# Side-chain replacements in an antibody Fv against a glutaredoxin family protein

The target is a glutaredoxin family protein from Jeotgalibacillus: MKLTLYTRPTCSDCQQAKKYLKEESIPYTEIDLSNQPDKEGELRAVTGTGIVPAFVFSKQLFFGIKVKRDVYIGFERNEAAVRKLSQAIKSG

The starting Fv, with VH and VL each numbered sequentially: VH: QVQLVESGGGVVQPGRSLRLSCAASGFVFSVYNMHWVRQTTGKGLEWVAIINYDGDSQYYADSVKGRLTISRDNSKNTLYLQMNSLRVEDTALYYCARAYFEPNSDILYLDIWGQGTMVTVSS VL: DIQMTQSPSTLSASVGDRVTITCRASQSINDELAWYQQKPGKAPNLLIYKASTLQSGVPSRFSGSGSGTEFTLTISSLQPDDFATYYCQQDYKPHTFGQGTRVEIK

Backbone model:
Amino acid sequence: MKLTLYTRPTCSDCQQAKKYLKEESIPYTEIDLSNQPDKEGELRAVTGTGIVPAFVFSKQLFFGIKVKRDVYIGFERNEAAVRKLSQAIKSG
Amino acid sequence: QVQLVESGGGVVQPGRSLRLSCAASGFVFSVYNMHWVRQTTGKGLEWVAIINYDGDSQYYADSVKGRLTISRDNSKNTLYLQMNSLRVEDTALYYCARAYFEPNSDILYLDIWGQGTMVTVSS
Amino acid sequence: DIQMTQSPSTLSASVGDRVTITCRASQSINDELAWYQQKPGKAPNLLIYKASTLQSGVPSRFSGSGSGTEFTLTISSLQPDDFATYYCQQDYKPHTFGQGTRVEIK
Repeated sequence: MKLTLYTRPTCSDCQQAKKYLKEESIPYTEIDLSNQPDKEGELRAVTGTGIVPAFVFSKQLFFGIKVKRDVYIGFERNEAAVRKLSQAIKSG
Repeated sequence: QVQLVESGGGVVQPGRSLRLSCAASGFVFSVYNMHWVRQTTGKGLEWVAIINYDGDSQYYADSVKGRLTISRDNSKNTLYLQMNSLRVEDTALYYCARAYFEPNSDILYLDIWGQGTMVTVSS
Repeated sequence: DIQMTQSPSTLSASVGDRVTITCRASQSINDELAWYQQKPGKAPNLLIYKASTLQSGVPSRFSGSGSGTEFTLTISSLQPDDFATYYCQQDYKPHTFGQGTRVEIK
């Protein structure tokens, strides 16, 4: 399972999200939209909104034949679910 | 306006190679899993290969494993099929197709298809 | 691998007829079945997904049903535009299409 995190530099909830992930040593890919403006369309296509932080947990199923993407918008709003899934990345 | 356009088909001898391309437009290509499907009058529609949205995982039909390679370049909105060691039975019309995407879903049905590119393998 | 078997291979029907095509899976695929229509010289078009959900723009005379291993596509009143080949595809493990059913208008 992999985590992609969409962020903006002016977003305080994004800073809280990155702080948590760093403190817990959770591997993730950051897409900072200020550095990658072409990724704005990707964010909206995956999540349905332009709101950050956006957590995208990508999981392979059926020996990797299927890929499922679970999406959470906002760290504070989804803290319990994001913490649970992030810890599952560390377990393996 | 959503469009897939295949190219690179042709007539080749057995044992030769071809590279197929599929140009995508009108949608955010990097979000979608992509497929190659081929069609003959004898076998109908046959699944060839699948690549996930970010290109990190690929899956192949047993009949093409080790000979055909699916890849994508999300910066160019292009899907590829490298076809090596071609056989007469690889003769088909090759379609590029987009898999439906929805968050929290593992559905793989194909909602957008190209018009196909013809590959003929004959001596 | 999951084998998909369609029946009949070909059928002839008149405008206004109720047409039923069946698709059988070699193992349970829950509701993960799609139906495609293909007209001569054209790419396949998605008609139905998740066994019974109509794709946007598909006429209401088309319906799908079934779960597990047995599935049907029904055209309630056949129209001239409906002569085509119909394929089922299991969406559970994406290796397999049915062999197709060609619908001919009398």

All structures and binding changes here are computed predictions, not measurements.

## Arginine in place of VL Lys93

VL Lys93, in CDR-L3, has no consistent contact with the target. With arginine there, computed binding stays level. The new side chain rests against target Phe62, apparently to little effect. The starting design remains the parent, the best design so far, on which the next trial builds.

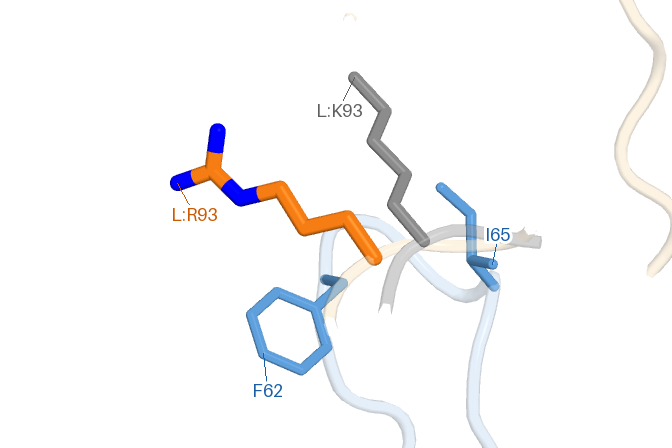
Arginine (orange) in place of VL Lys93 (gray), with target Phe62 and Ile65 (blue). Here and below, any dashes link polar atoms that lie close in one sampled model; the description keeps to bonds found in a majority of the models.

## Aspartate in place of VH Tyr53

In CDR-H2, VH Tyr53 hydrogen-bonds to target Ser58 and lies against Val67 and Arg69. Aspartate is predicted to weaken binding greatly, so tyrosine stays. The variant cannot be placed reliably on the target, but a short carboxylate probably cannot cover the surface that the ring does.

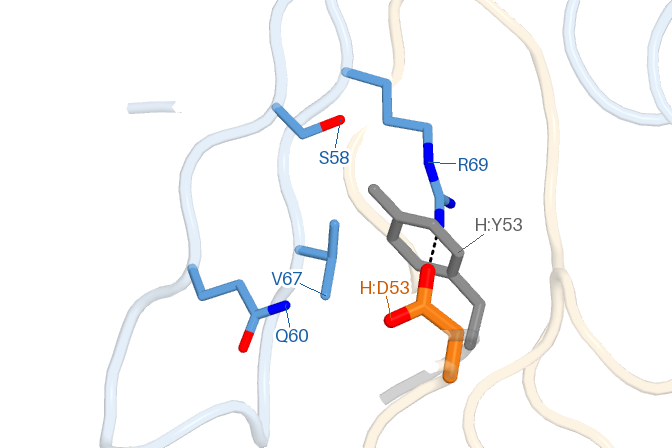
Aspartate in place of VH Tyr53, with target Ser58, Gln60, Val67 and Arg69.

## Tyrosine in place of VH Asn104

The backbone of VH Asn104, in CDR-H3, hydrogen-bonds to that of target Arg69. Computed binding goes down sharply with tyrosine, and the parent stands. No dependable arrangement emerges; the bulky ring may disturb the loop shape that this pairing needs.

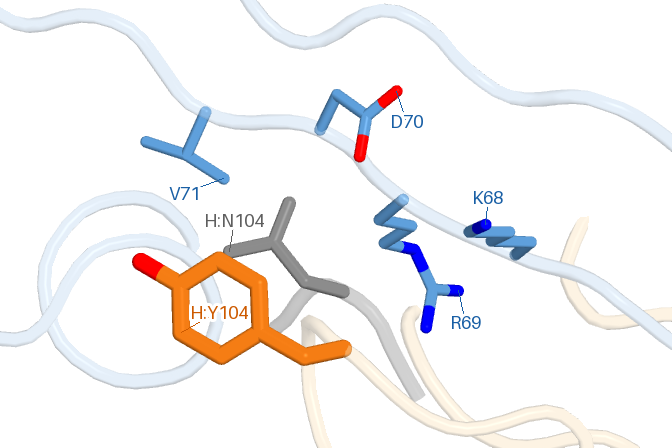
Tyrosine in place of VH Asn104, with target Lys68, Arg69, Asp70 and Val71.

## Serine in place of VH Asn104

This trial puts a small polar residue at the same backbone link to target Arg69. Serine is predicted to be very harmful, again leaving the complex uncertain. Bulk alone therefore cannot explain both results. Asparagine is retained, and its amide may help position the loop.

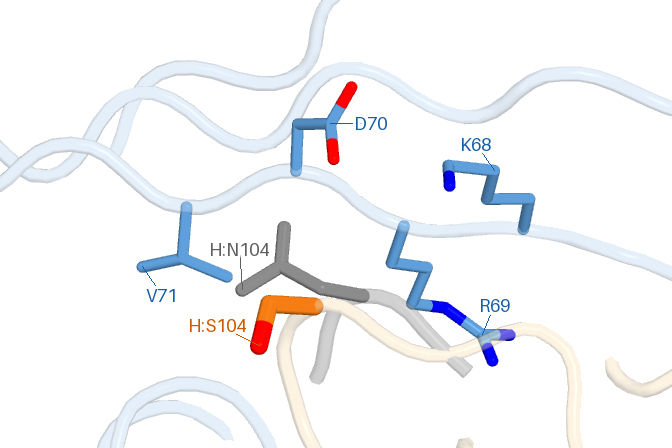
Serine in place of VH Asn104, with target Lys68, Arg69, Asp70 and Val71.

## Phenylalanine in place of VH Asp106

VH Asp106, in CDR-H3, sits against target Lys66. Phenylalanine is predicted to weaken binding and is dropped. The ring reaches target Lys59, Leu61, Lys66, Val67 and Lys68, while other contacts shift and VH Tyr59 loses target Gly64. Broader contact probably does not repay removing a negative charge among lysines.

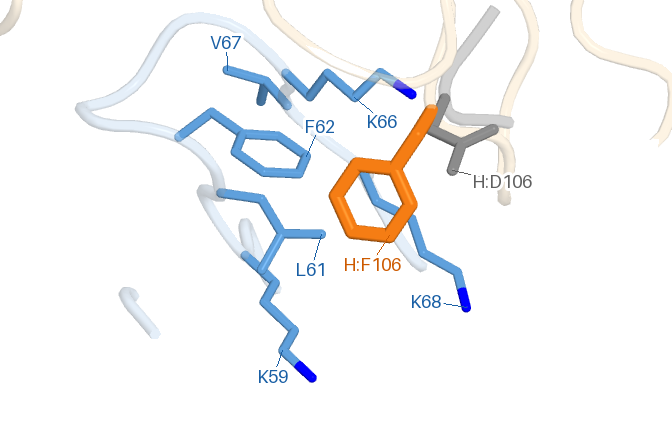
Phenylalanine in place of VH Asp106, with target Lys59, Leu61, Lys66, Val67 and Lys68.

## Asparagine in place of VH Asp56

VH Asp56, in CDR-H2, forms a salt bridge with target Lys2. Computed binding goes down with the neutral amide, so aspartate stays. Asparagine only grazes the lysine, and the salt bridge from VH Asp54 disappears too, suggesting that the two acids hold it together.

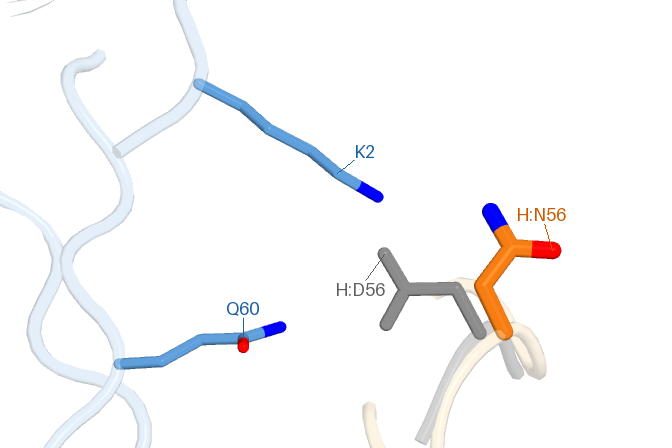
Asparagine in place of VH Asp56, with target Lys2 and Gln60.

## Tryptophan in place of VL Tyr92

VL Tyr92, in CDR-L3, brushes target Phe62 and Lys66. Tryptophan is predicted to be harmless but no improvement, leaving the parent unchanged. It leans on target Phe62, and VL Lys93 meets target Phe63, but these loop contacts seem to be worth little.

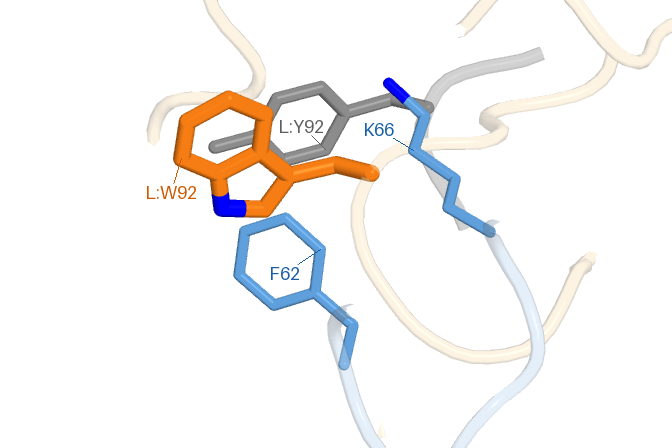
Tryptophan in place of VL Tyr92, with target Phe62 and Lys66.

## Phenylalanine in place of VH Val31

VH Val31, in CDR-H1, nestles against Glu42, Ala45 and Val46 of a target helix, and its backbone hydrogen-bonds to target Arg69. Phenylalanine sends computed binding far down and is rejected. No trustworthy placement is found, perhaps because a space suited to valine cannot hold a ring.

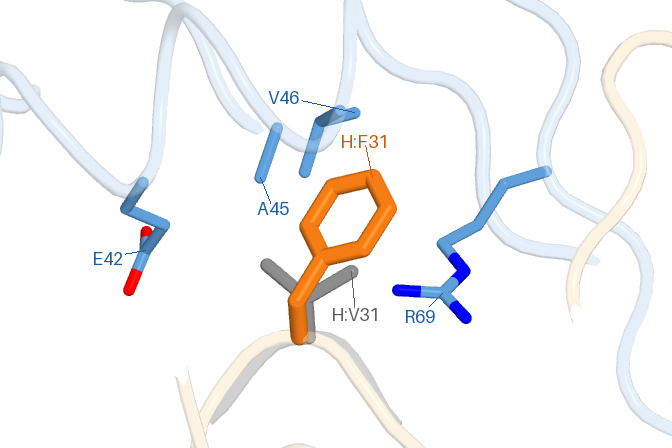
Phenylalanine in place of VH Val31, laid onto the parent's pose, with target Glu42, Ala45, Val46 and Arg69.

## Valine in place of VH Asn52 and arginine in place of VL Lys93

VH Asn52, in CDR-H2, just reaches target Val67, while VL Lys93 has no stable partner. Together the replacements are predicted to strengthen binding, and both enter the parent.

VH Val52 now presses against target Val67, VL Arg93 skims target Phe62 and Phe63, and VH Tyr59 gains a hydrogen bond to target Gln60. Because arginine alone made no difference, the nonpolar match between the valines is the likelier cause, although valine is not tried alone.

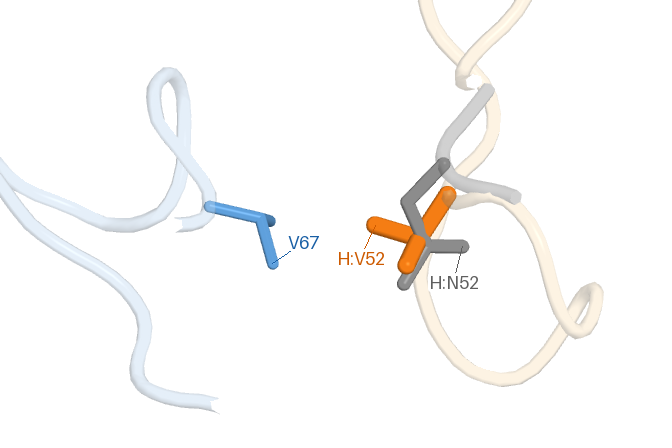
Valine in place of VH Asn52, with target Val67.

## Asparagine in place of VH Leu108

VH Leu108, in CDR-H3, lies against target Lys66. Computed binding goes up with asparagine, which is carried forward. It hydrogen-bonds to the backbone of target Ile65, while VH Tyr59 loses its bond to target Gly64. A compact polar group probably suits this lysine and the nearby backbone better than leucine does, whether or not the new bond itself matters.

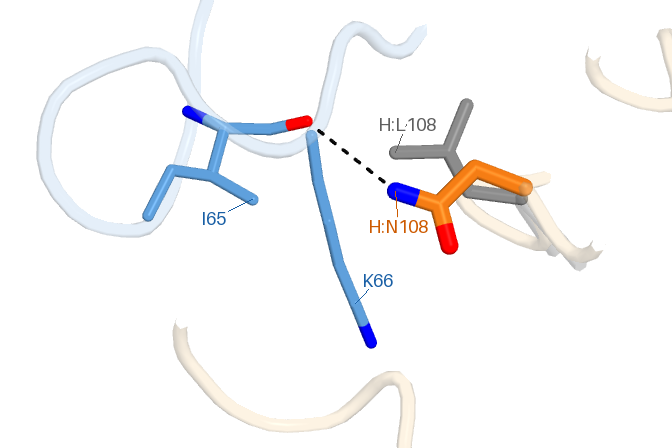
Asparagine in place of VH Leu108, with target Ile65 and Lys66.

## Glutamate in place of VL Asp91

VL Asp91, in CDR-L3, hydrogen-bonds through its backbone to target Lys66. Lengthening it to glutamate leaves computed binding about the same, and aspartate stays. Glutamate makes only marginal contact with the lysine, so keeping the charge may be enough.

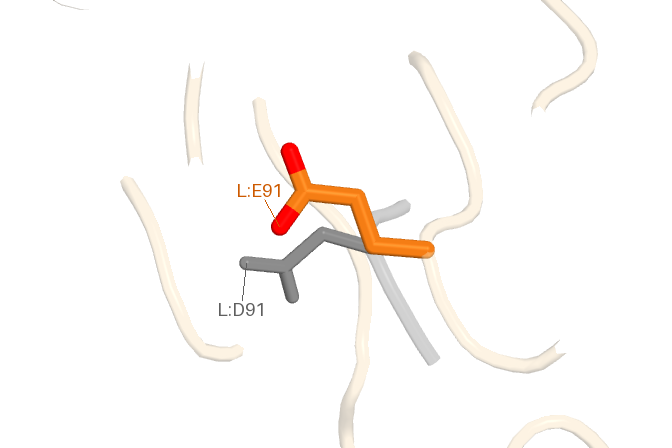
Glutamate in place of VL Asp91, with no target residue close enough to draw.

## Tryptophan in place of VH Pro103

VH Pro103, in CDR-H3, contacts target Val71. Tryptophan is predicted to weaken binding severely and is discarded. It still meets target Val71 and adds Thr47 and Gly48, so the contacts do not explain the loss. Proline may stiffen the loop for the backbone pairing at VH Asn104.

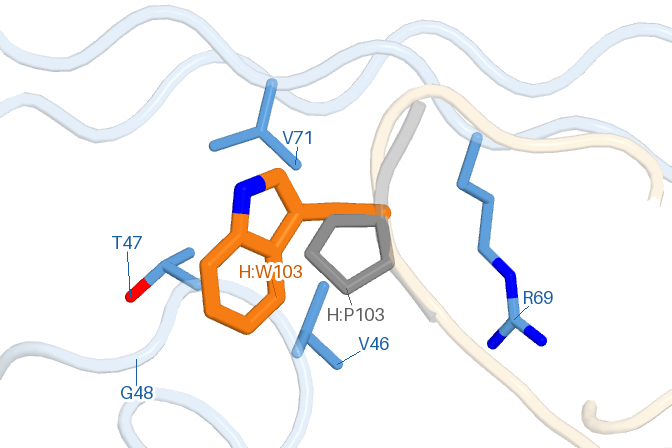
Tryptophan in place of VH Pro103, with target Thr47, Gly48 and Val71.

## Tyrosine in place of both VH Asp54 and VH Asn108

VH Asp54, in CDR-H2, forms a salt bridge with target Lys2, and VH Asn108 bonds to the backbone of target Ile65. The pair is predicted to be very harmful, and neither is kept.

VH Tyr54 hydrogen-bonds to target Tyr6 and Glu42, while VH Tyr108 covers target Lys66 and Val67 and bonds to the backbone of Val67 and Lys68. The lost salt bridge or the added bulk could be responsible; this trial cannot separate the replacements.

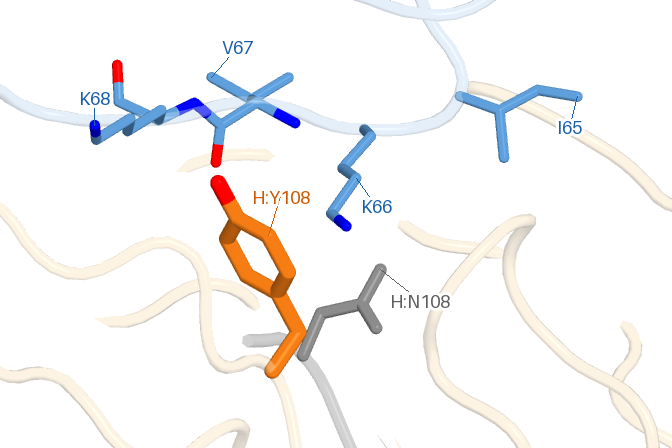
Tyrosine in place of VH Asn108, with target Ile65, Lys66, Val67 and Lys68.

## Isoleucine in place of VL Arg93

In the parent, VL Arg93 rests on target Phe62. Isoleucine is predicted to be neutral, so arginine remains. The new residue pairs its backbone with that of target Gly64 and Ile65 and touches Ile65 and Val67. Meanwhile VH Ile50 and Val52 gain target Leu61, but VH Val52 and Tyr53 lose target Val67, and VH Ser57 loses its bond to target Gln60. The gains and losses plausibly cancel.

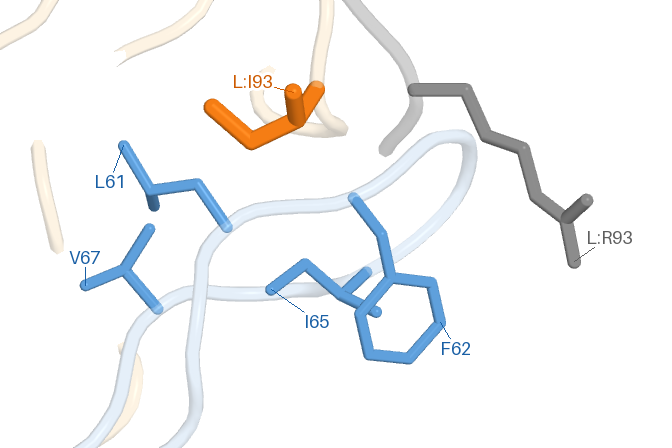
Isoleucine in place of VL Arg93, with the parent laid onto the new pose, beside target Leu61, Phe62, Ile65 and Val67.

## Proline in place of VH Tyr59

VH Tyr59, in CDR-H2, hydrogen-bonds to target Gln60 and lies along Phe63 and Gly64. Proline is predicted to be helpful and joins the parent. It fits against target Gly64 and Ile65. VH Ile50 now meets target Ile65, VH Asp56 bonds to target Gln60, and VH Asn108 touches target Lys66. The smaller ring may let this stretch of the target settle closer.

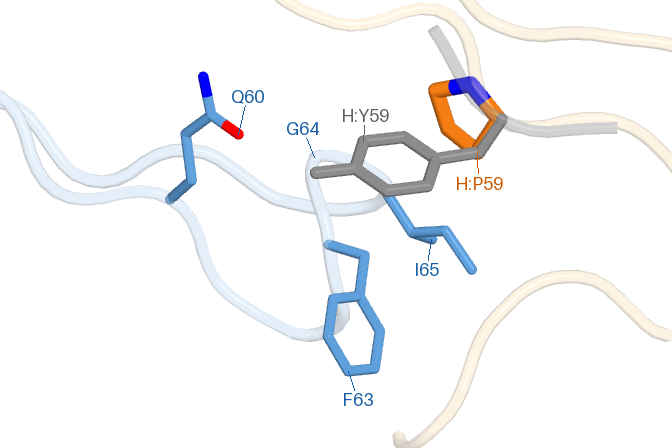
Proline in place of VH Tyr59, with target Gln60, Phe63, Gly64 and Ile65.

## Leucine in place of VH Asn33

VH Asn33, in CDR-H1, has only glancing contact with target Val67. With leucine, computed binding goes down, and the parent is kept. Leucine engages that valine more fully, but VH Tyr53 loses it and VL Pro94 loses target Lys66. The new contact may displace more useful ones.

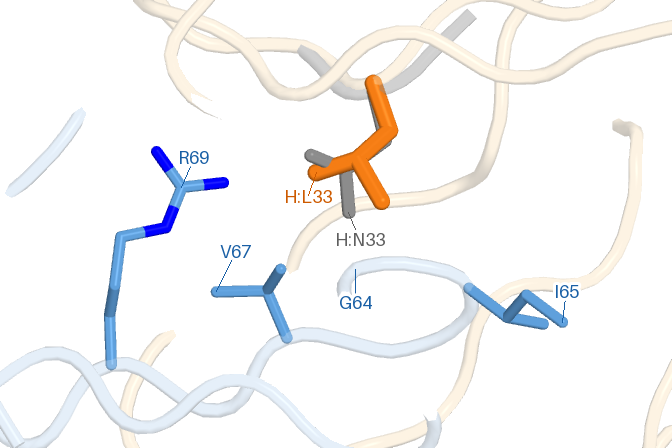
Leucine in place of VH Asn33, with target Gly64, Ile65, Val67 and Arg69.

## Aspartate in place of VH Asn108

VH Asn108 bonds to the backbone of target Ile65 and touches Lys66. Computed binding is essentially unchanged with aspartate, so asparagine stays. Aspartate keeps the lysine contact but lacks the backbone bond, and VH Ser57 loses its bond to target Gln60. Charge attraction may compensate, or small size and polarity may be all this position needs.

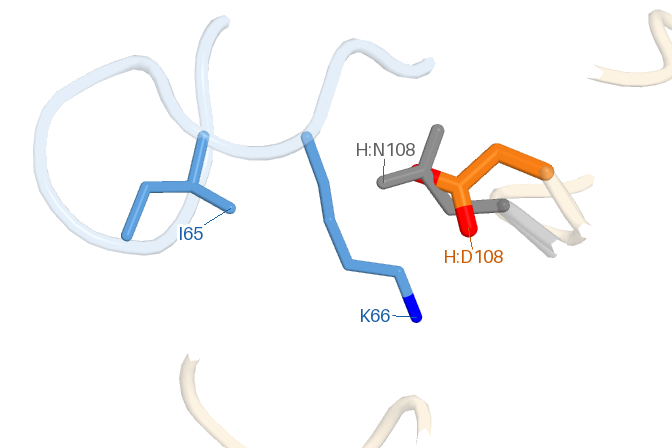
Aspartate in place of VH Asn108, with target Ile65 and Lys66.

## The final design and what the target wants

The best design carries valine in place of VH Asn52, proline in place of VH Tyr59, asparagine in place of VH Leu108 and arginine in place of VL Lys93. Its interface is modelled with confidence, and its computed binding is far above that of the start.

Its sequence: VH: QVQLVESGGGVVQPGRSLRLSCAASGFVFSVYNMHWVRQTTGKGLEWVAIIVYDGDSQPYADSVKGRLTISRDNSKNTLYLQMNSLRVEDTALYYCARAYFEPNSDINYLDIWGQGTMVTVSS VL: DIQMTQSPSTLSASVGDRVTITCRASQSINDELAWYQQKPGKAPNLLIYKASTLQSGVPSRFSGSGSGTEFTLTISSLQPDDFATYYCQQDYRPHTFGQGTRVEIK

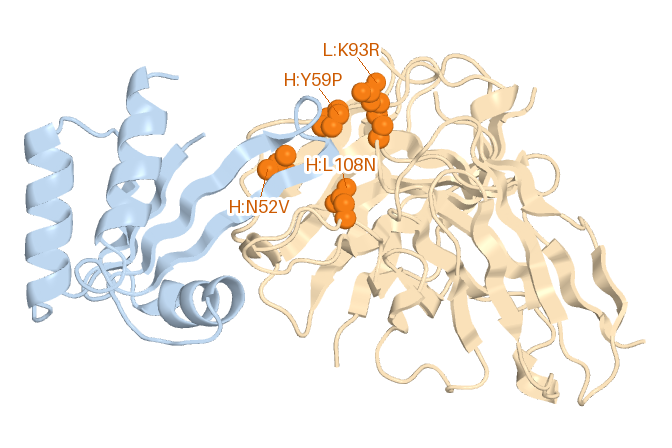
The final complex, with the target pale blue, the binder pale orange and side chains that differ from the start as orange spheres.

The predictions favor a binder that grips the target's stretch from Gly64 to Val71 and the helix face at Glu42, Ala45 and Val46, mostly through VH. They favor a small nonpolar VH Val31 on the helix, an aromatic VH Tyr53 over target Val67 and Arg69, and VH Pro103 and Asn104 at the backbone pairing. Target Ile65 and Val67 appear to suit compact nonpolar partners such as VH Pro59 and, probably, Val52.

Near the target's lysines, the predictions favor acidic or small polar residues: VH Asp54 and Asp56 at Lys2, and VH Asp106 plus asparagine or aspartate at VH 108 around Lys66 and Lys68. VL positions 91 to 93 tolerate the replacements tried, with no gain from any alone.

They disfavor neutralizing those acids, removing the VH Tyr53 ring, replacing VH Asn104, or adding bulk at VH 31, 33 or 103. Against this target, a side chain that touches more residues often gives weaker predicted binding.